Q: The target is a leucine-rich repeat domain-containing protein from Blautia.

Target sequence: MKKCPLLRNLSIYGGKRTSIEHIEELPDLQCLFLSYARNLSDISALEKVKKTLKLLYIDHCPKIEDYTVLEKLENLQTLMIYGNNKISDIQFIRAIKNLKRFWFSVNIADGDLTPCLELEEAACLINRKHYNLKEEDLPKNDDSSFGSEEIDEWMRAE

Starting minibinder: FSVKDALKDDSPLYDKVEKYSLERGVELSLYYKKGLVKKIRIKAGDAVYVFFLDGKTIRAAIKDDLTDPQIKDIRKKLISLGQDEIAELLKIL

This is the structural model for those sequences.
């Protein structure tokens, strides 16, 4: 079976697929960027990379409404969800075992940002009237990081 | 990383470009630096897929869709050229 054993970082811009089936063909995947995937709605296949995925960046993927698969990720430390769309809530981040950092611009419809208080870092890029907390109330870390020096190097080169 | 920049013709930045004409109007281009494939471009009409390869990192930019028969042909060709990683990624994209 064909595999990509060396690939650690994958950035995908665009595309019209509704899911990311076959992601398990990337057995060492650590960082995944999904940008402007207009029809992507089903990210449940991420469970198949649950042992290796450390960073997930989602930007302008407005059809993703169910993020509960992320609760199964065993090593996810950094999550970024950007865009102009709404998601119902962020309660799922409470169940992400190793999550340390959550940055977002999407509109959290129920306005409850209290799950962020359990993290090492969180950033709300857009304050909104219905939120029960503001950006300045969220945890900060003076030494910002994406998870490790190796990951930071890859993020800076991206 | 910008889709606009990813779609630019940057052939002069590479040592060699190998081009292959496949069925169904598909053109596949492999771009080399120092003997390594660093960019793969797939074009069929309005559809363009570009892959930038750098060690453990792949960045992909997609404008419009290739058809399933086109993807099948492209994957077969990529495998014959030793580009199994990109052939597998086409299953995800």
């Amino acid at each position: 079976m064909k595999k990509c054993p060396l690939l650690r970082n994958l950035s995908i811009y665009g595309g019209k697929r509704t899911s990311i089936e076959h992601i398990e063909e990337l057995p060492d995947l650590q960082c995944l960027f999904l940008s402007y995937a207009r029809n992507l709605s089903d990210i449940s296949a991420l469970e198949k990379v649950k042992k290796t995925l450390k960073l997930l960046y989602i930007d302008h993927c407005p059809k993703i409404e169910d993020y509960t698969v992320l609760e199964k990720l065993e090593n996810l430390q950094t999550l970024m969800i950007y865009g102009n769309n709404k998601i119902s809530d962020i309660q799922f981040i409470r169940a992400i075992k190793n999550l340390k950092r959550f940055w977002f611009s999407v509109n959290i419809a129920d306005g409850d940002l209290t799950p962020c208080l359990e993290l090492e870092e969180a950033a709300c890029l857009i304050n909104r009237k219905h939120y029960n907390l503001k950006e300045e109330d969220l945890p900060k870390n003076d030494d910002s990081s994406f998870g490790s020096e190796e990951i930071d190097e890859w993020m800076r080169a991206e | 990383f910008s889709v606009k920049d990813a779609l630019k013709d940057d052939s002069p930045l590479y040592d060699k470009v190998e081009k292959y004409s496949l069925e169904r109007g598909v053109e596949l281009s492999l771009y080399y630096k120092k003997g390594l494939v660093k960019k793969i471009r797939i074009k069929a009409g309005d559809a363009v897929y570009v892959f930038f390869l750098d060690g453990k990192t792949i960045r992909a930019a997609i404008k419009d869709d290739l058809t399933d028969p086109q993807i099948k042909d492209i994957r077969k060709k990529l495998i014959s050229l030793g580009q199994d990683e990109i052939a597998e990624l086409l299953k995800i994209l």

All structures and outcomes here are computed predictions, not experimental measurements.

The first mutant has V3I, D65Y and E88G. Binder V3 touches target Y13, D65 touches target K16, and E88 sits near the like-charged target E25. What happens?

A: The set is predicted to be neutral, so the starting design remains the current lead. I3 and Y65 keep the same partners, while G88 only grazes target C4. Removing the acid near E25 brings no evident gain in this combination.

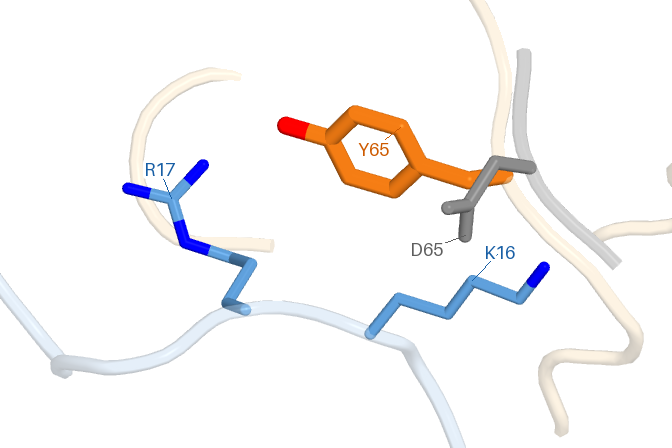
D65Y beside target K16 and R17, with the old side chain gray, the new one orange and target residues blue. The close-ups each come from a single predicted structure, whose polar contacts are dashed; the text goes by what most predictions agree on, which may be fewer bonds.

Q: What about T57P and I58P, in the binder's fifth strand? T57 hydrogen-bonds to target N9, while I58 rests on target L7 and L10 and pairs its backbone with N9 and S11.

A: Computed binding goes down sharply, and no reliable complex emerges. Proline lacks an amide hydrogen and fits poorly within strands, so two in a row probably disrupt the backbone pairing.

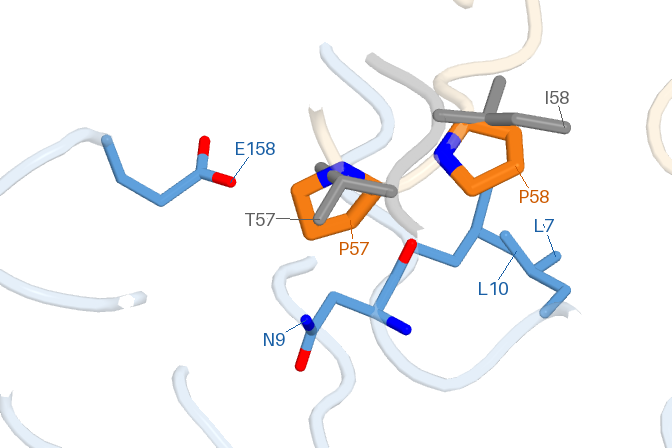
T57P and I58P overlaid on the earlier pose, with target L7, N9, L10 and E158.

Q: And A60Y with L90W? A60 makes backbone hydrogen bonds to target S11 and Y13; L90 has no consistent target contact.

A: This mutant is predicted to bind far worse, and its placement is uncertain. Tyrosine may crowd the paired strands, or tryptophan may disturb the binder's own packing.

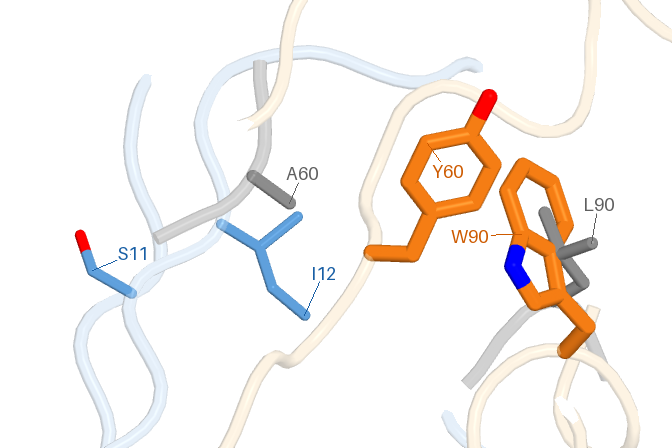
A60Y and L90W overlaid on the earlier pose, with target S11 and I12.

Q: How do V3A and A60Q fare, at the binder's contact with target Y13 and the same backbone pairing?

A: They are predicted to be very damaging, with no dependable binding arrangement. A second larger residue at 60 suggests limited room there, although trimming V3 could contribute.

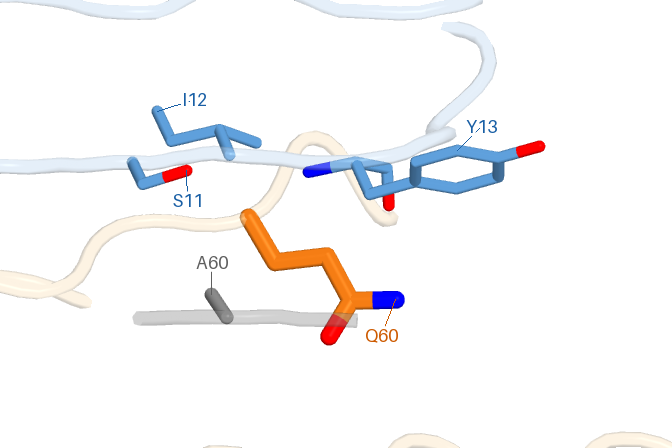
A60Q overlaid on the earlier pose, with target S11, I12 and Y13.

Q: Next come I58V, A61G and D64G. I58 lies against target L7 and L10, A61 brushes target Y13, and D64 forms a salt bridge with target K16.

A: These are predicted to be tolerated, and the lead stays. V58 keeps the packing and backbone bonds, G61 still brushes Y13, and binder L89 gains target L7. The salt bridge disappears, so it seems dispensable, while valine appears to be an adequate hydrophobic strand residue.

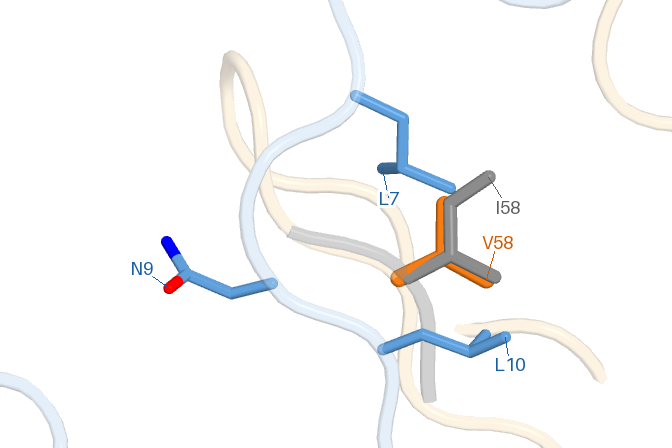
I58V with target L7, N9 and L10.

Q: What of I71L and K91I? I71 has no regular target partner; K91, in the binder's third helix, touches target H22 and forms a salt bridge with target E25.

A: Computed binding is about the same, so neither is kept. L71 grazes target R17, and I91 retains H22 without the bridge. Binder R59 gains target A157 and binder E88 gains target C4, while binder I92 loses target I20. These shifts may offset one another.

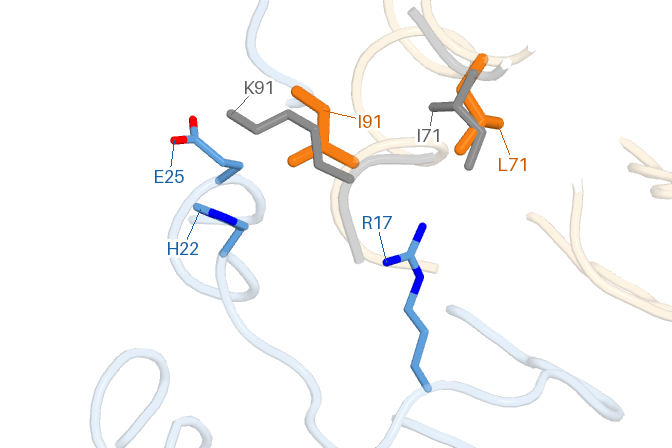
K91I and I71L with target R17, H22 and E25.

Q: Consider A61V and E88K. A61 only skims target Y13, and E88 lies near the acidic target E25.

A: The pair is predicted to be beneficial and becomes the current lead. Neither new residue holds a steady target contact, so contacts don't explain the gain. Valine may stiffen the strand and lysine may suit the nearby negative charge, but neither is isolated.

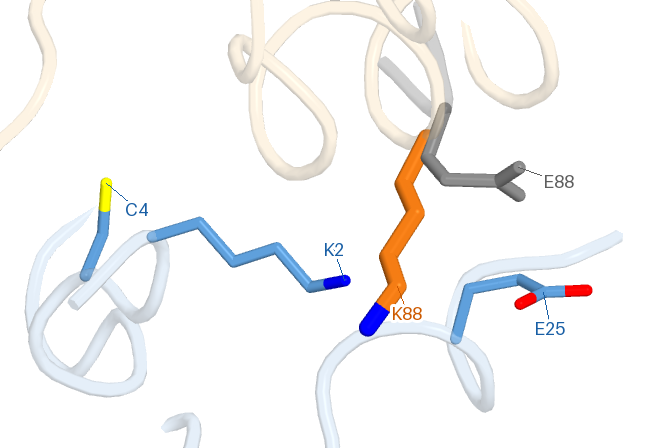
E88K with target K2, C4 and E25.

Q: From that lead, what do R59Y, A60F and I92H do? R59 now has no stable target contact, A60 pairs with the backbone of target S11, and I92 rests on target H22 and L26.

A: Together they are computed to be highly unfavorable, leaving no trustworthy pose. Bulk at 60 is again suspect, as is a more polar residue against L26, but the three effects can't be separated.

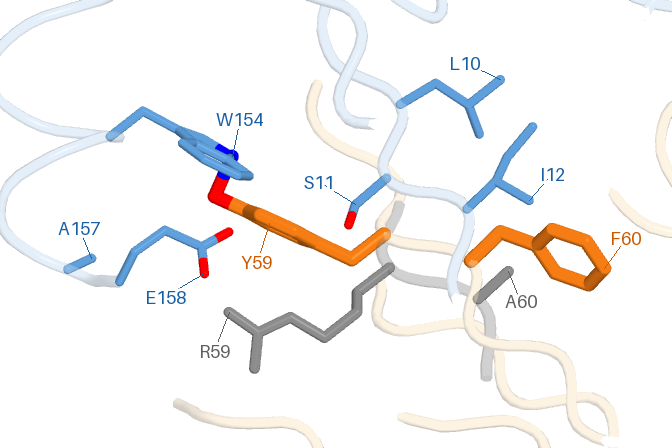
A60F and R59Y with target L10, S11, I12, W154, A157 and E158.

Q: And R59M with E85I? R59 lacks a steady partner, and E85 just reaches target P5 and L6.

A: Computed binding falls steeply, and the binder cannot be placed with confidence. The sparse contacts of the old residues offer no explanation.

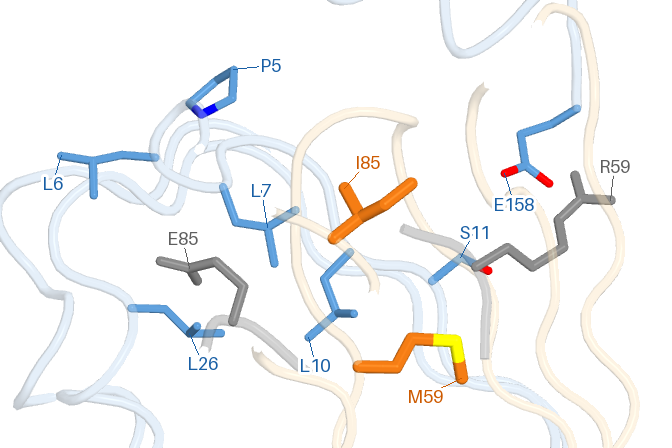
R59M and E85I overlaid on the earlier pose, with target P5, L6, L7, L10, S11, L26 and E158.

Q: Suppose that same R59M comes with I62P. I62 touches target I12 and makes a backbone hydrogen bond with target Y13.

A: This is predicted to be strongly deleterious, again without a credible complex. Proline could interrupt the pairing, but R59M is common to this mutant and the previous one.

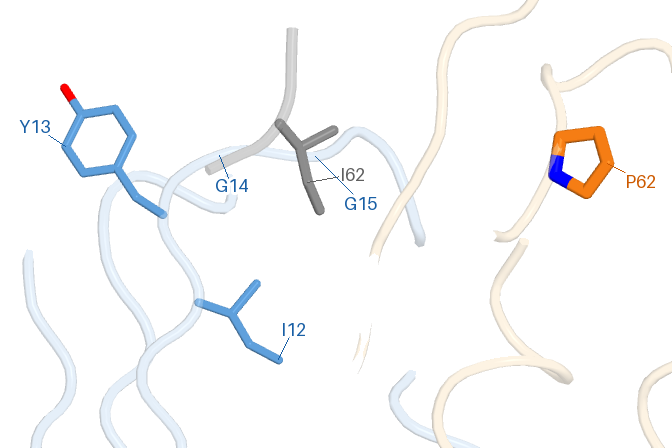
I62P overlaid on the earlier pose, with target I12, Y13, G14 and G15.

Q: What about F1M, I62P and E85I together? F1 has no steady contact in this lead, I62 meets target I12 and Y13, and E85 grazes target P5 and L6.

A: The mutant is predicted to bind better, and all three changes enter the current lead. M1 brushes target Y13. P62 lies against target I12 and G15, with its backbone bond now to G15, and I85 covers target C4 and L7.

Proline may fit because it sits where the strand ends, and isoleucine plausibly suits that nonpolar patch better than glutamate, though neither can take sole credit. Their acceptance here points to R59M as the likely problem in the previous two mutants.

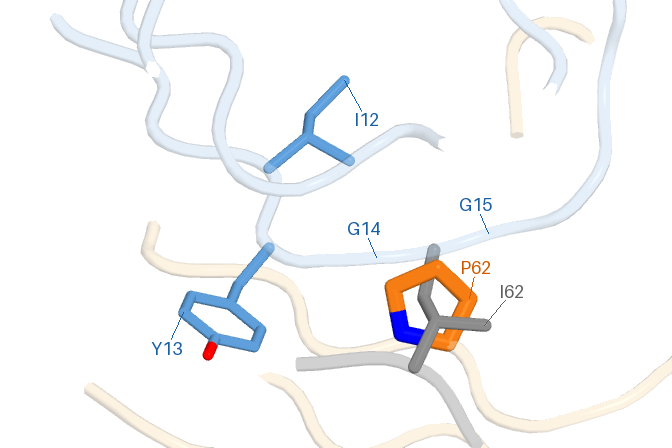
I62P with target I12, Y13, G14 and G15.

Q: How about V3W and K91N? V3 contacts target Y13, while K91 touches target H22 and bridges to target E25.

A: They are predicted to be neutral and are not carried forward. W3 only skims Y13, which binder V61 now contacts, and N91 keeps H22. For a second time, the E25 salt bridge looks optional.

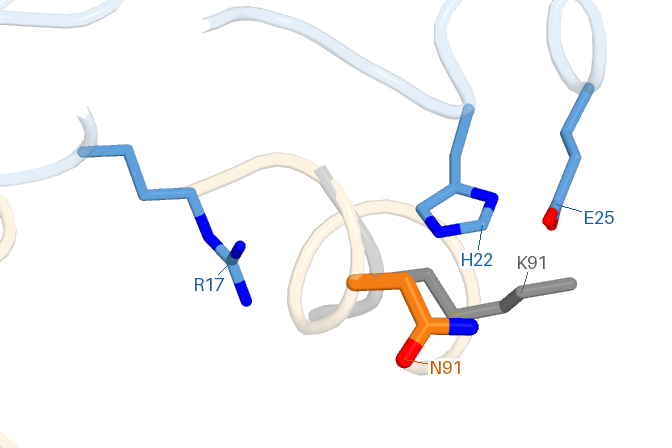
K91N with target R17, H22 and E25.

Q: Now take K56N, T57S and G82I. K56 touches target P5 and R8 and pairs with the backbone of R8 and N9. T57 hydrogen-bonds to N9 and touches target W154, and G82 grazes target K2, K3 and C4.

A: Computed binding drops greatly, with no well-defined pose. Shorter side chains may weaken the start of the pairing, or isoleucine may not fit the loop where glycine sat.

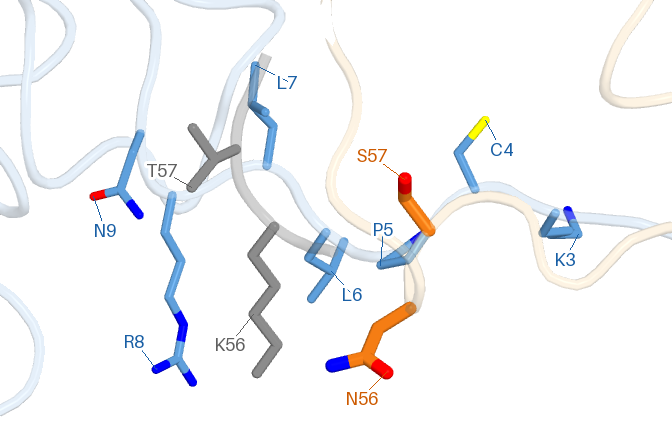
K56N and T57S overlaid on the earlier pose, with target K3 through N9.

Q: What happens with A60L and L93Y? A60 pairs with target S11 and Y13; L93 rests on target I12 and makes a backbone hydrogen bond to target R17.

A: The prediction is that they are severely damaging, and the docking is unreliable. Every larger residue tried at 60 accompanies a large loss, which suggests crowding, although each comes with other changes.

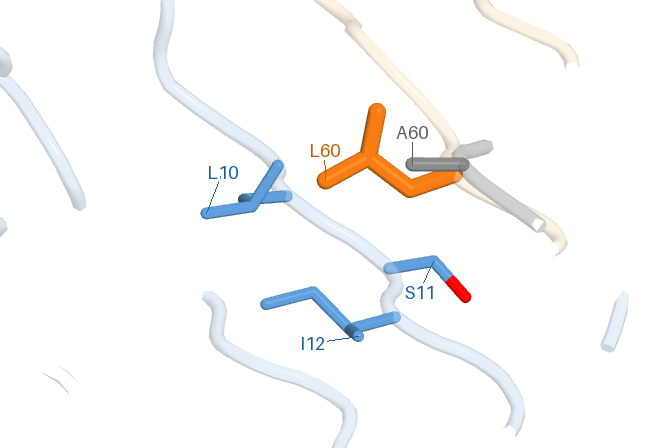
A60L with target L10, S11 and I12.

Q: And T57I with V61A? T57 hydrogen-bonds to target N9 and touches target W154, while V61 skims target Y13.

A: This pair is predicted to bind much worse, with no convincing placement. Isoleucine removes the hydroxyl available to N9. Earlier designs accommodate alanine at 61, so T57I is the likelier cause, though the reversion may add to it.

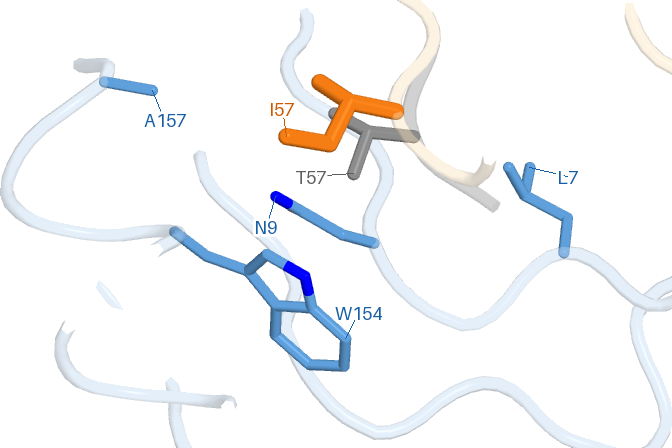
T57I with target L7, N9, W154 and A157.

Q: What do S2G, K91F and I92S do? S2 brushes target Y13, and K91 meets target H22 and E25. I92 nestles against target H22, I23 and L26, with a backbone bond to target R17.

A: They are computed to be strongly unfavorable. G2 still brushes Y13, F91 only grazes R17 and H22, and binder I85 loses target L7. S92 trades the packing for a hydrogen bond to the backbone of target E21. Since 91 accepts other replacements, lost hydrophobic contact at 92 is the likeliest reason.

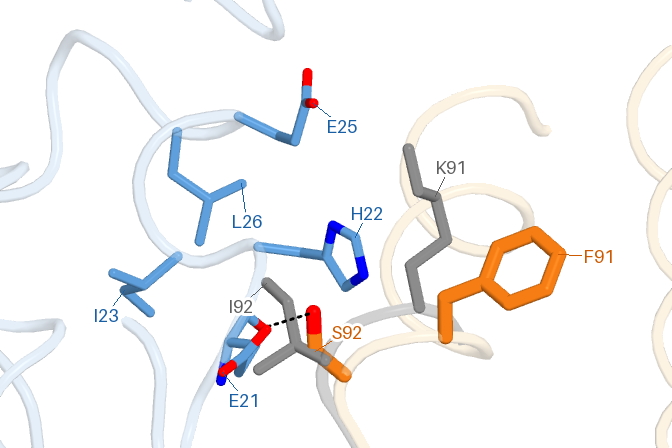
I92S and K91F with target E21, H22, I23, E25 and L26.

Q: How do L89M and I92F fare? L89 lies on target L10 and L26, and I92 on target H22, I23 and L26.

A: Computed binding goes down a long way. M89 keeps only L10, F92 meets L10 and H22, and binder T57 loses target W154. Neither new residue holds L26, which suggests that this patch needs the right shape as well as hydrophobicity.

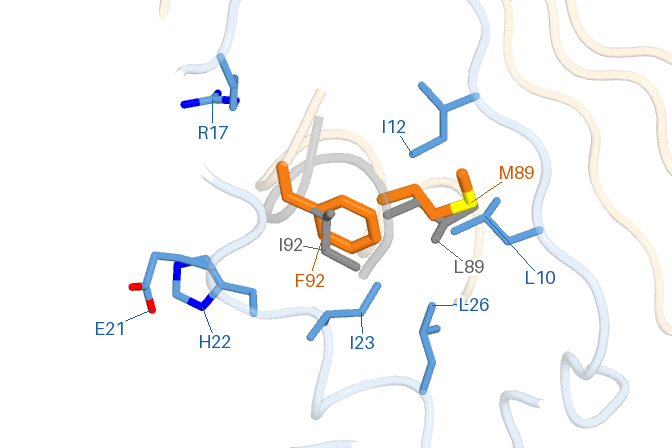
I92F and L89M with target L10, I12, R17, E21, H22, I23 and L26.

Q: And P62H with I85V? P62 touches target I12 and G15 and bonds to the G15 backbone; I85 covers target C4 and L7.

A: These are predicted to be highly deleterious. H62 bonds to the backbone of target Y13 and touches G14 and G15 but leaves I12, while V85 keeps C4 without L7. Binder V61 gains Y13, but that apparently cannot offset the reduced hydrophobic contact.

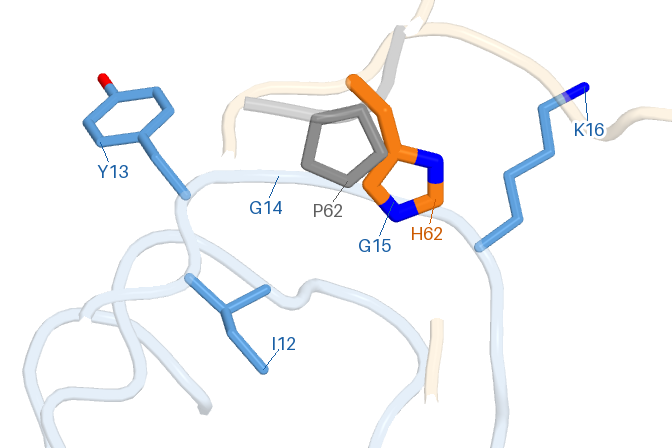
P62H with target I12, Y13, G14, G15 and K16.

Q: Which design is best overall?

A: The one carrying F1M, A61V, I62P, E85I and E88K. It is predicted to bind better than the start, with a confidently modelled interface.

Final sequence: MSVKDALKDDSPLYDKVEKYSLERGVELSLYYKKGLVKKIRIKAGDAVYVFFLDGKTIRAVPKDDLTDPQIKDIRKKLISLGQDIIAKLLKIL

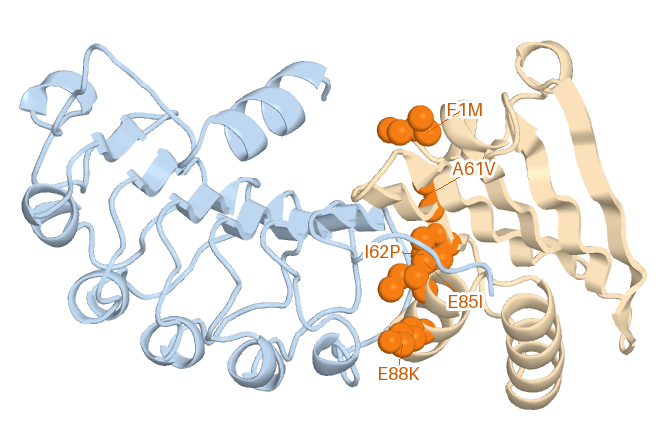
The whole final complex, with the target pale blue, the binder pale orange and side chains that differ from the start as orange spheres.

Q: What does this target want from a binder?

A: The predictions favor a strand, binder residues 56 to 62, whose backbone pairs with the target between R8 and G15. Along it they favor threonine at 57 for target N9, isoleucine or valine at 58 for target L7 and L10, arginine at 59 and a small alanine at 60. Proline suits 62 in the final combination.

Beside the strand, they favor aliphatic side chains: binder I85 on target C4 and L7, L89 on L10 and L26, I92 on H22, I23 and L26, and L93 on I12. Lysine at 88, near target E25, belongs to a favorable pair of changes, while the salt bridges from binder 64 and 91 look expendable.

They argue against prolines at 57 and 58, methionine at 59, bulk at 60, and polar or aromatic residues at 92, although each of these is inferred from mutants with several changes.